# Fitting a minibinder to a MIP18 family-like domain

A histidine followed by a proline, in a loop near the start of the chain, marks the binding site on this MIP18 family-like domain-containing protein from Chloroflexota. Neighboring loops and helices complete the surface that faces a helical minibinder of 63 residues.

Target sequence: MTNSELTKTILDALHKVEHPSIAASLLDLGMVRGIEINEEGKVDLTLVIPFPAIPEQIRTHMINSLAQAAKAVGGEIVSVQVEVMNDEEKQTFMVKEQANWRG

Starting binder sequence: MTAKEAKERLKEIARRLEEGDEEALEEAEELLEEVAEIEDEDEEGRLFIRYTLRSLMRIYRRR

Here is the predicted structure of the unmutated complex.
């Protein structure tokens, strides 16, 4: 598998990762950005959360889901930055959350 | 209940679930039903609590 094929495969796998309670991908929700993948399949990304006070196990669950998806195709997440959504991003997230929640 | 009480219950629910106490799922369901009755919270605060409870319940209920 070439480096560009590995990068595309890892990106595709990350795009499929969904939120635990929302039937939408983390990327579609605006919760993941800044994905950079090196020649060895090492991944840096930013997790963007809608509320700064969420319990860490929610953040950890999302990071683990992304990490498992990357590992399944030969990647490895080595760095995750955490940022908080601004007001516009949060409003967009809330509309998508209400339209797609699994319950 | 007050917003302070609701947030203390939320923190305790999260802690119990992390420790493997699945009975906290019932407490999460109870708190989710009470979100509309929380005093002194605005709409964003209620959404935070709802989002957090739903996420925790989804993460832990799959067992």
């Amino acid at each position: 598998m070439t480096n560009s094929e590995l990068t595309k495969t890892i990106l595709d796998a990350l795009h499929k990762v969904e939120h635990p309670s929302i039937a939408a991908s983390l990327l579609d929700l605006g919760m993941v950005r800044g994905i950079e993948i090196n020649e060895e399949g090492k991944v840096d990304l930013t997790l963007v959360i809608p509320f700064p006070a969420i319990p860490e196990q929610i953040r950890t669950h999302m990071i683990n889901s992304l990490a498992q998806a990357a590992k399944a195709v030969g990647g490895e997440i080595v760095s995750v930055q955490v940022e908080v959504m601004n007001d516009e991003e949060k409003q967009t997230f809330m509309v998508k959350e209400q339209a797609n929640w699994r319950g | 209940m007050t917003a302070k009480e609701a947030k203390e219950r939320l923190k305790e629910i999260a802690r119990r679930l992390e420790e493997g106490d699945e009975e906290a799922l019932e407490e999460a369901e109870e708190l989710l039903e009470e979100v509309a009755e929380i005093e002194d919270e605005d709409e964003e605060g209620r959404l935070f609590i709802r989002y957090t409870l739903r996420s925790l319940m989804r993460i832990y209920r799959r067992r």

Every structure and every effect on binding described here is a computer prediction, not a measurement.

Helix 3 of the binder lies across that histidine, H19, and the target's stretch from P50 to H61, and also reaches its helix running from K90 to Q98. Binder helix 1 meets target P55 and Q57. Each trial mutates the working design, meaning the best design so far, and is judged against it. Mutations carry forward only when predicted affinity increases.

## Helix 3 and the loops it faces

Trial 1 makes S55T in helix 3, where the binder's serine hydrogen bonds to target S21 and rests against I58. Predicted affinity increases, and S55T enters the working design. Threonine keeps both interactions and adds contact with target H19, while binder E18 gains a hydrogen bond to target Q57. The extra methyl group probably fills a little space beside the histidine without costing the hydroxyl its partner.

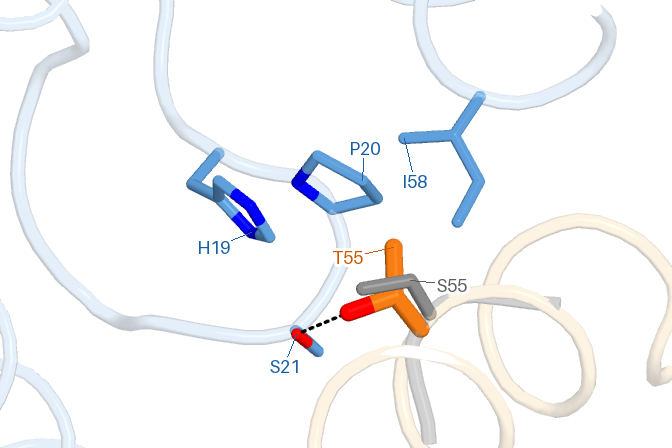
Binder mutation S55T beside target H19, P20, S21 and I58, with the old side chain gray, the new one orange and target residues blue. Throughout, dashed lines are the polar contacts of just the one model drawn; the text follows the consensus of the predictions, so the two can differ.

Trial 2 tests F48G, removing a binder ring that lies against target F51, A53 and I54. Predicted affinity is lower, so F48 stays. Glycine retains only a glancing contact with target F51. The likely cost is leaving this hydrophobic patch uncovered, though glycine's flexibility may also weaken the helix.

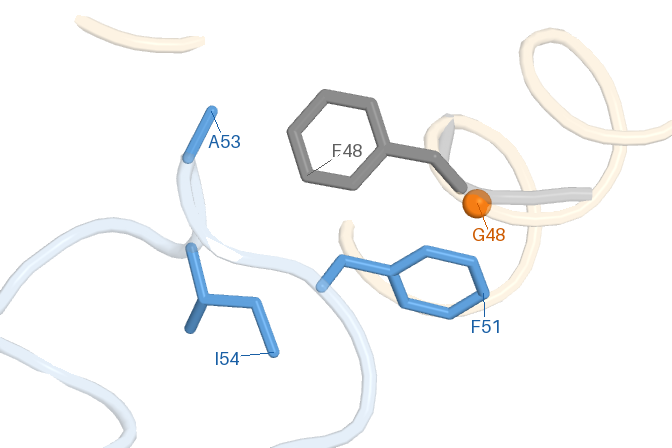
Binder mutation F48G with target F51, A53 and I54.

Trial 3 combines E44L, F48M and I59F along helix 3. Binder E44 forms a salt bridge with target K90, F48 covers the patch around target F51, and I59 sits against target P20, I58 and H61. The combination is predicted to be strongly deleterious and is dropped. The binder can no longer be placed reliably on the target, so there are no new contacts to interpret, and no single mutation can be blamed.

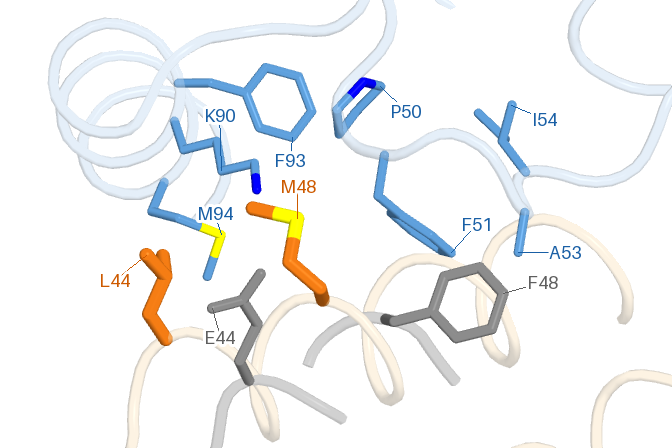
Binder mutations F48M and E44L with target residues including F51, I54, K90 and M94.

Trial 4 makes Y60F at the end of helix 3, where the binder's tyrosine just grazes target Q57. The change is predicted to be neutral and is not kept. Phenylalanine settles more fully against Q57, and binder R58 gains a hydrogen bond to the backbone of target P20. The tyrosine hydroxyl appears to contribute little.

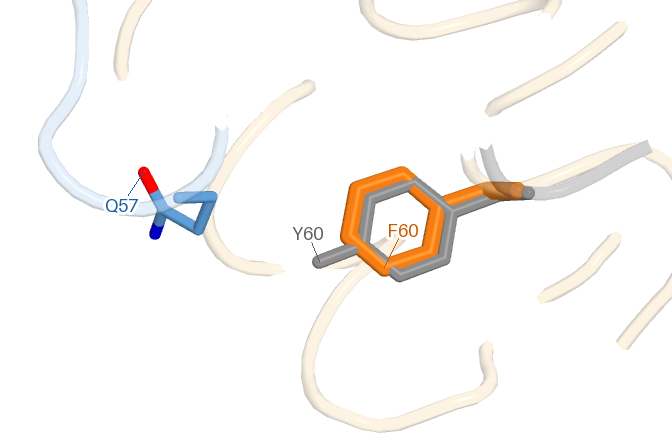
Binder mutation Y60F next to target Q57.

Trial 5 brings together L47K, Y51W and T55V. Binder L47 touches target M94. Binder Y51 hydrogen bonds to target H19 while nestling among P50, F51, I54 and F93, and binder T55 bonds to target S21. Predicted affinity decreases sharply, and the set is discarded.

The lysine finds no lasting partner, the tryptophan trades target H19 for a hydrogen bond to E97, and the valine keeps its nonpolar contacts but cannot bond to S21. Binder A14 also loses target P55. Giving up the hydrogen bonds to the histidine loop is a plausible cause, although the mutations' effects cannot be separated.

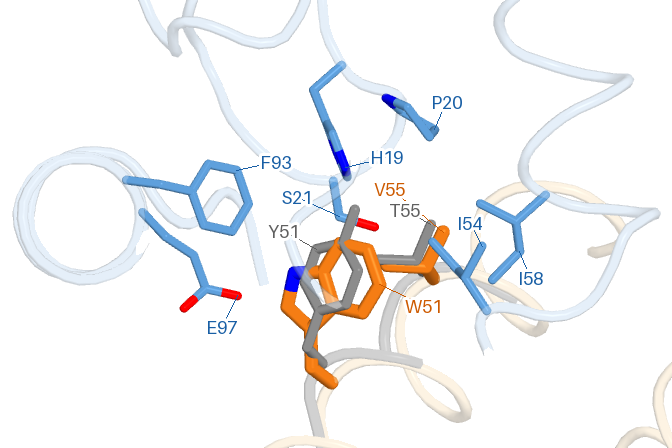
Binder mutations Y51W and T55V with target residues including H19, S21, F93 and E97.

## Around target P55 and Q57, and the binder's helix 2

Trial 6 makes T52S, trimming a methyl group from a helix 3 residue that touches target P55 and I58. Predicted affinity is higher, and T52S joins S55T in the working design. Serine keeps only the P55 contact, but binder L10 and L56 now reach that proline too. The smaller side chain may let helices 1 and 3 close around it, showing how a residue can lose a contact while its neighbors gain.

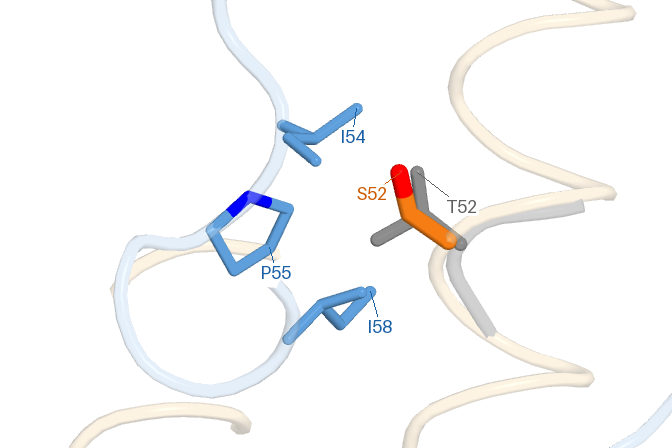
Binder mutation T52S with target I54, P55 and I58.

Trial 7 tests E27A in binder helix 2, where the glutamate has no consistent contact with the target. Predicted affinity is essentially unchanged, and E27 stays. Alanine does not engage the target either, which probably explains why removing the charge matters so little.

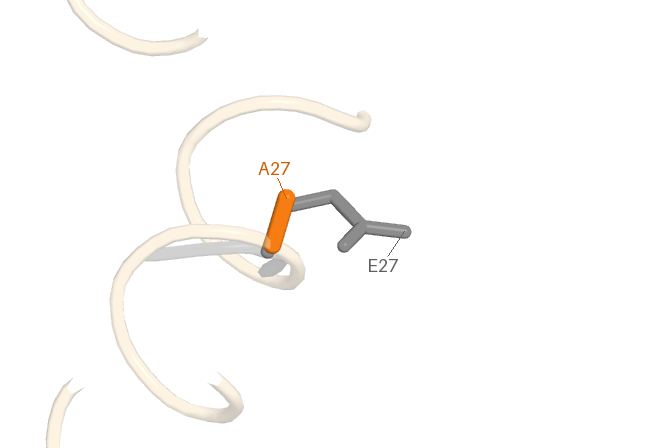
Binder mutation E27A, with no target residue near enough to be drawn.

Trial 8 makes E18N in helix 1, replacing a binder glutamate that leans on target Q57 and hydrogen bonds to it. The mutation is predicted to be neutral and is left out. The shorter asparagine still touches Q57 but loses the bond. Such a bond may be worth little at the edge of an interface, where water can satisfy both partners.

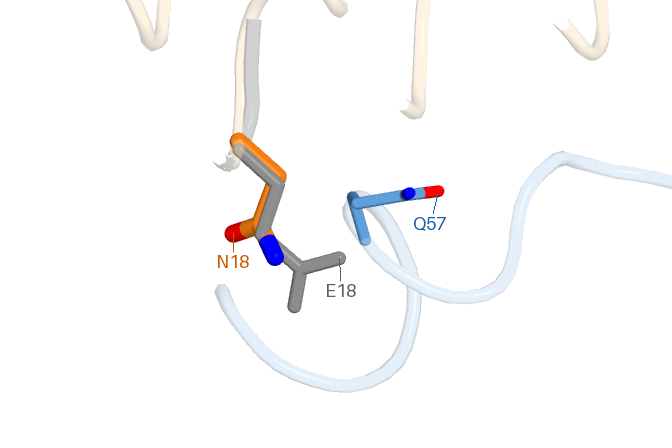
Binder mutation E18N next to target Q57.

## The ends and flanks of helix 3

Trial 9 combines L47V, Y60R and R61I. All the original binder residues make only light contact: L47 with target F51 and M94, Y60 with target Q57, and R61, just past helix 3, with target G103. Predicted affinity decreases, so none is kept. Valine rests on M94, while the new residues at 60 and 61 do not engage the target, and binder Y51 loses target I54. These modest shifts do not clearly explain the result.

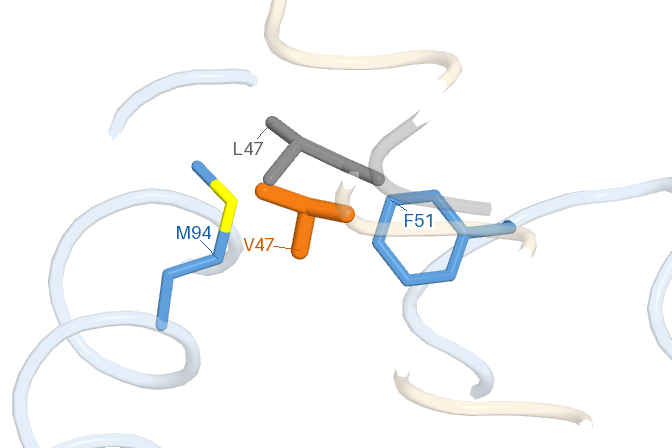
Binder mutation L47V with target F51 and M94.

Trial 10 introduces R15W, E44S and R54A. Binder R15, in helix 1, brushes target Q57. Binder E44 touches target F51 and pairs with K90, while binder R54 forms a salt bridge with target E97 and lies along W101. The set is predicted to be deleterious and is dropped. Tryptophan still only brushes Q57, serine hydrogen bonds to K90, and alanine keeps contact with W101. Binder Y51 again loses target I54. The missing salt bridges may contribute, but this trial cannot show whether either matters alone.

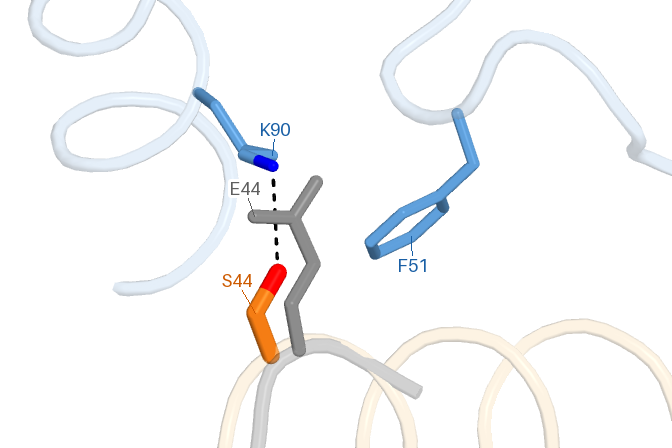
Binder mutation E44S with target F51 and K90.

Trial 11 makes L47S by itself, replacing the binder leucine that skims target F51 and M94. Predicted affinity holds about level, and L47 remains. Serine contacts F51 but not M94. Since a small polar residue can stand in for it, leucine apparently contributes little here.

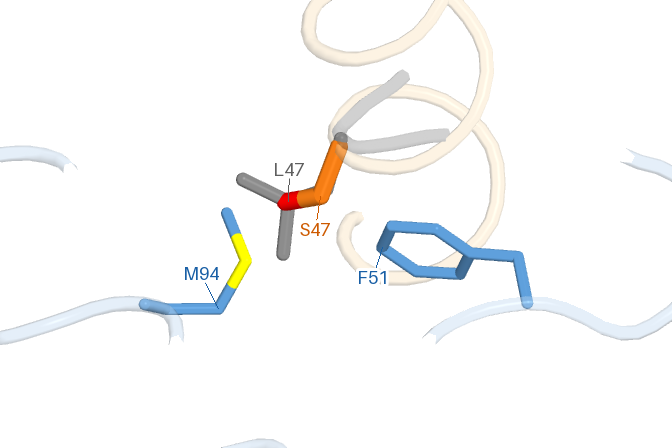
Binder mutation L47S with target F51 and M94.

Trial 12 combines E18D, T55Y and R58Y. Binder E18 bonds to target Q57, and T55 bonds to target S21 while touching H19 and I58. Binder R58 lies against target P20, S21 and the similarly charged R102. Predicted affinity is lower, and the working design stands.

Aspartate loses the Q57 bond, and Y58 keeps the arginine's neighbors without its charge. Y55 reaches target P20, H61 and M62, exchanging the S21 hydrogen bond for one to H61. Binder L47 gains target M94, but binder Y51, L56 and I59 lose target I54, P55 and I58, respectively. The ring at 55 may win its contacts at its neighbors' expense, though it is not tested alone.

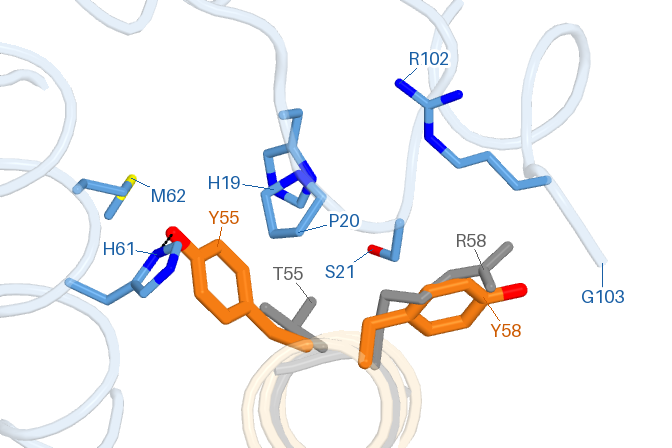
Binder mutations T55Y and R58Y with target residues including H19, P20, S21, H61 and R102.

Trial 13 reverses a charge with E44K, where the binder's glutamate touches target F51 and forms the salt bridge with K90. The reversal is predicted to be neutral and is not adopted. Lysine loses the bridge and only grazes F51. This ion pair therefore seems dispensable, which suggests that its loss alone does not account for trial 3 or trial 10.

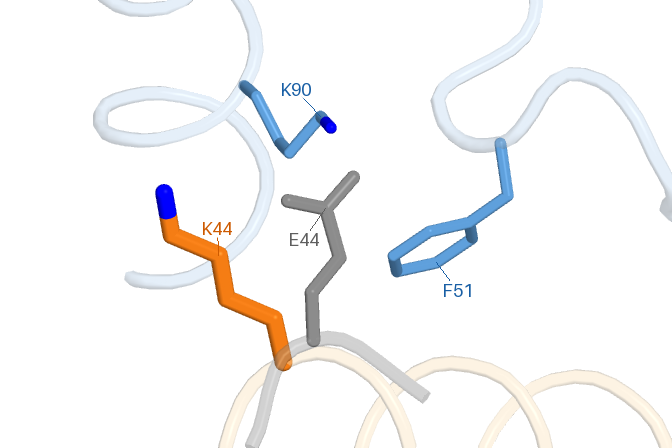
Binder mutation E44K with target F51 and K90.

## The surface between target P55 and H19

Trial 14 makes L10F in helix 1, enlarging a binder residue that rests on target P55. Predicted affinity is much lower, so L10 stays. Phenylalanine still touches the proline, but binder A14 no longer does. The rigid ring may prop helix 1 away or disturb the binder's own packing, although the contacts say little about why the penalty is so large.

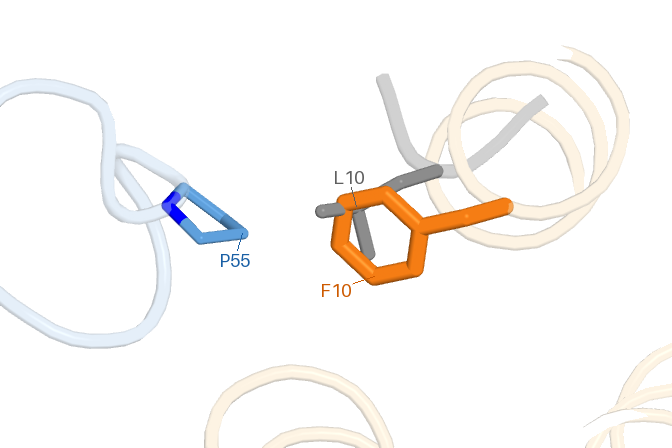
Binder mutation L10F next to target P55.

Trial 15 tests T55H, replacing the binder threonine that touches target H19 and I58 and hydrogen bonds to S21. Predicted affinity decreases steeply, and T55 is retained. Histidine adds contacts with target P20 and M62, but the S21 bond disappears and binder Y51 no longer lies against target H19. The position seems to suit a compact hydroxyl side chain that leaves Y51 undisturbed. Size alone is unlikely to set the penalty, since the combination containing the larger tyrosine fares less badly.

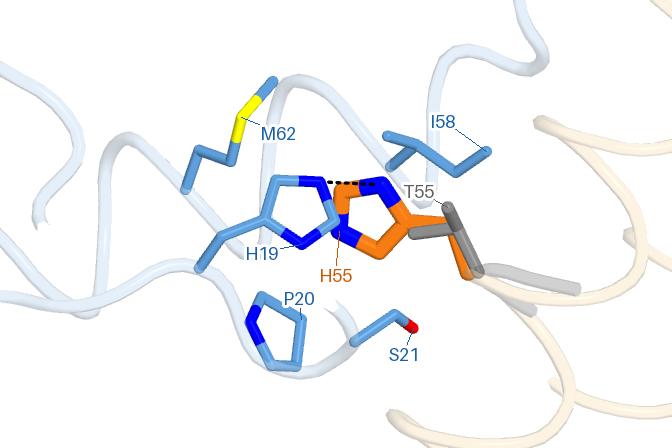
Binder mutation T55H with target H19, P20, S21, I58 and M62.

Trial 16 combines Y51S, S52V and R58G. Binder Y51 bonds to target H19 amid P50, F51, I54 and F93. Binder S52 touches target P55, and R58 lies along target P20, S21 and R102. Together the mutations are predicted to be strongly deleterious, and they are discarded.

Serine at 51 bonds to target E97 but replaces none of the ring's contacts. Valine keeps P55, and glycine scarcely reaches P20 and S21. Binder R54 also loses its salt bridge, and binder F48 and L56 lose target A53 and P55, respectively. Removing the large side chains probably hollows out the interface, and valine may restore crowding at 52.

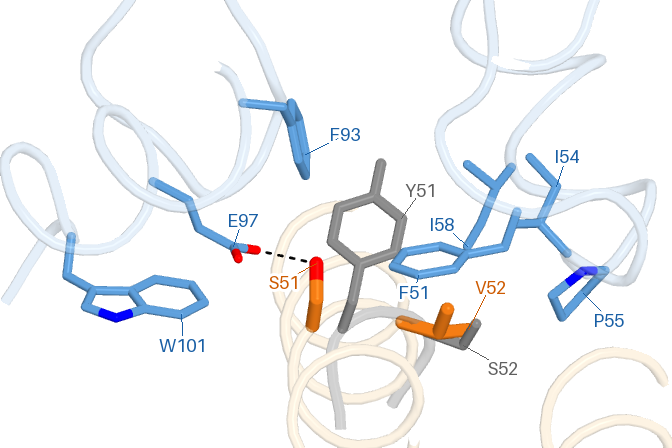
Binder mutations Y51S and S52V with target residues including F51, P55, F93 and E97.

## Target F51 and the helix beside it

Trial 17 makes F48L, at the binder ring covering target F51, A53 and I54. Predicted affinity is about the same, so F48 remains. Leucine reaches the same residues. Read alongside F48G, this suggests that the patch needs hydrophobic bulk, which need not be aromatic.

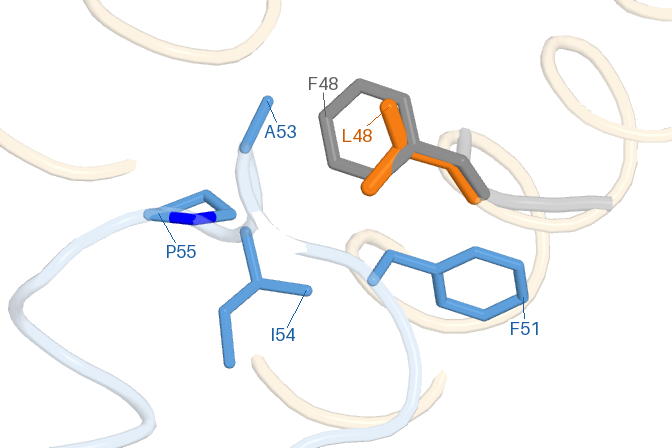
Binder mutation F48L with target F51, A53, I54 and P55.

Trial 18 introduces L47M, Y60E and R61Y. Binder L47 lightly touches target F51 and M94, as Y60 does target Q57 and R61 does target G103. Predicted affinity decreases, and the set is dropped. Methionine lies against M94, but the new residues at 60 and 61 find no stable partner. Binder L56 gains target Q57 as binder E18 loses it, and binder R62 replaces R58 near the positive charge of target R102. As in trial 9, altering the end of helix 3 may be costly, but its role is not isolated.

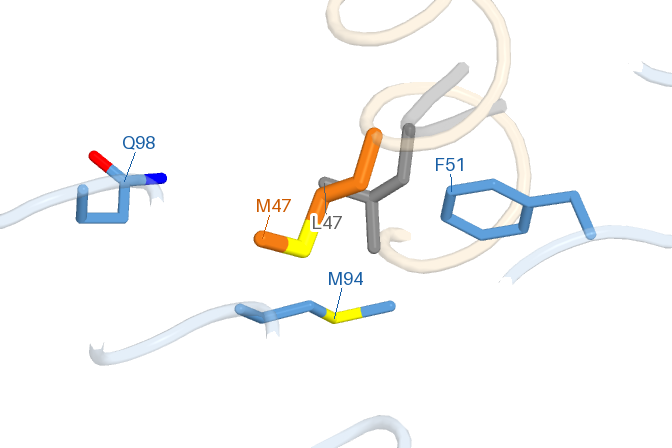
Binder mutation L47M with target F51, M94 and Q98.

Trial 19 combines L32I, E39D and L47Y. Binder L32, in helix 2, and E39, in a loop, have no regular contact with the target, while L47 skims target F51 and M94. The combination is predicted to be beneficial, and all three mutations enter the working design.

Tyrosine lies against target F51, M94 and E97 and hydrogen bonds to E97, while I32 and D39 stay out of the interface. Binder Y51 loses target I54, so that contact appears expendable, and binder R58 no longer holds its charge close to that of target R102. Y47 is the likeliest contributor, offering a ring to the nonpolar residues and a hydroxyl to the glutamate, but the gain can only be assigned to the set.

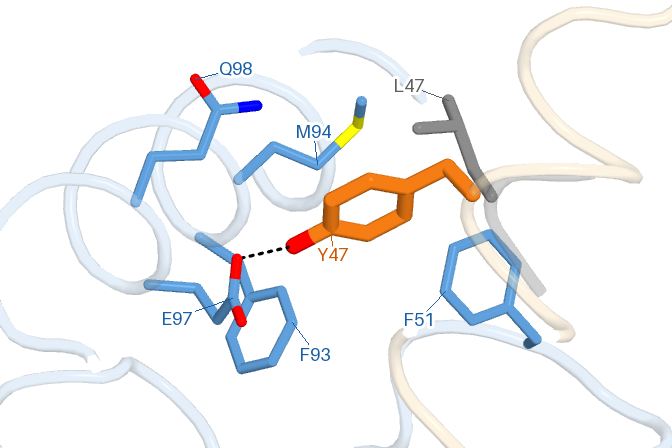
Binder mutation L47Y with target F51, F93, M94, E97 and Q98.

## The interface as a whole

The best design comes from trial 19 and carries L32I, E39D, L47Y, T52S and S55T. Its predicted affinity is much higher than that of the starting design, and its interface is modelled with confidence.

Final binder sequence: MTAKEAKERLKEIARRLEEGDEEALEEAEELIEEVAEIDDEDEEGRYFIRYSLRTLMRIYRRR

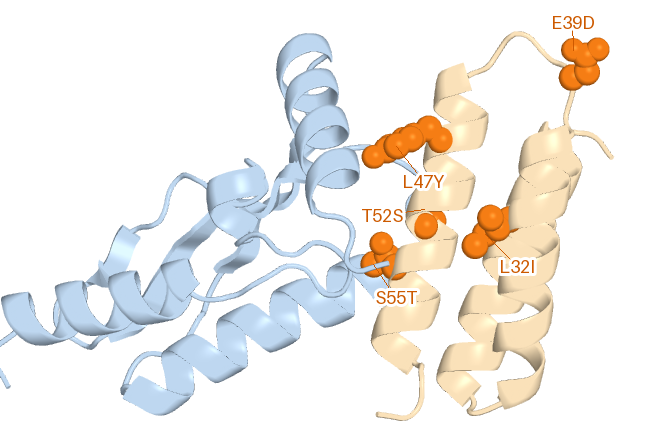
The whole final complex, with the target pale blue, the binder pale orange and side chains that differ from the start as orange spheres.

The predictions favor a helix that covers the target's hydrophobic surface while offering hydroxyl groups to its histidine loop. Threonine is the preferred residue tried at binder position 55, where it bonds to target S21 and touches H19. Binder Y51 bonds to H19 and fits among target P50, F51 and F93. It appears central, although it is only ever replaced alongside other mutations. Binder position 48 needs a substantial hydrophobic side chain, such as phenylalanine or leucine.

Around target P55, the predictions favor a small serine at binder position 52 and leucine over phenylalanine at 10. On the target's helix, they support binder Y47 and R54 as partners for E97, with the caution that this evidence comes from combined mutations. The polar contacts of binder E18 and E44 appear to matter little.

The changes to avoid, by these predictions, are glycine at binder position 48, a ring at 10 or 55, and combinations that replace Y51 or alter 60 and 61 together. Extra contacts from a larger side chain seem to help only when the main interactions around target H19, S21 and P55 stay in place.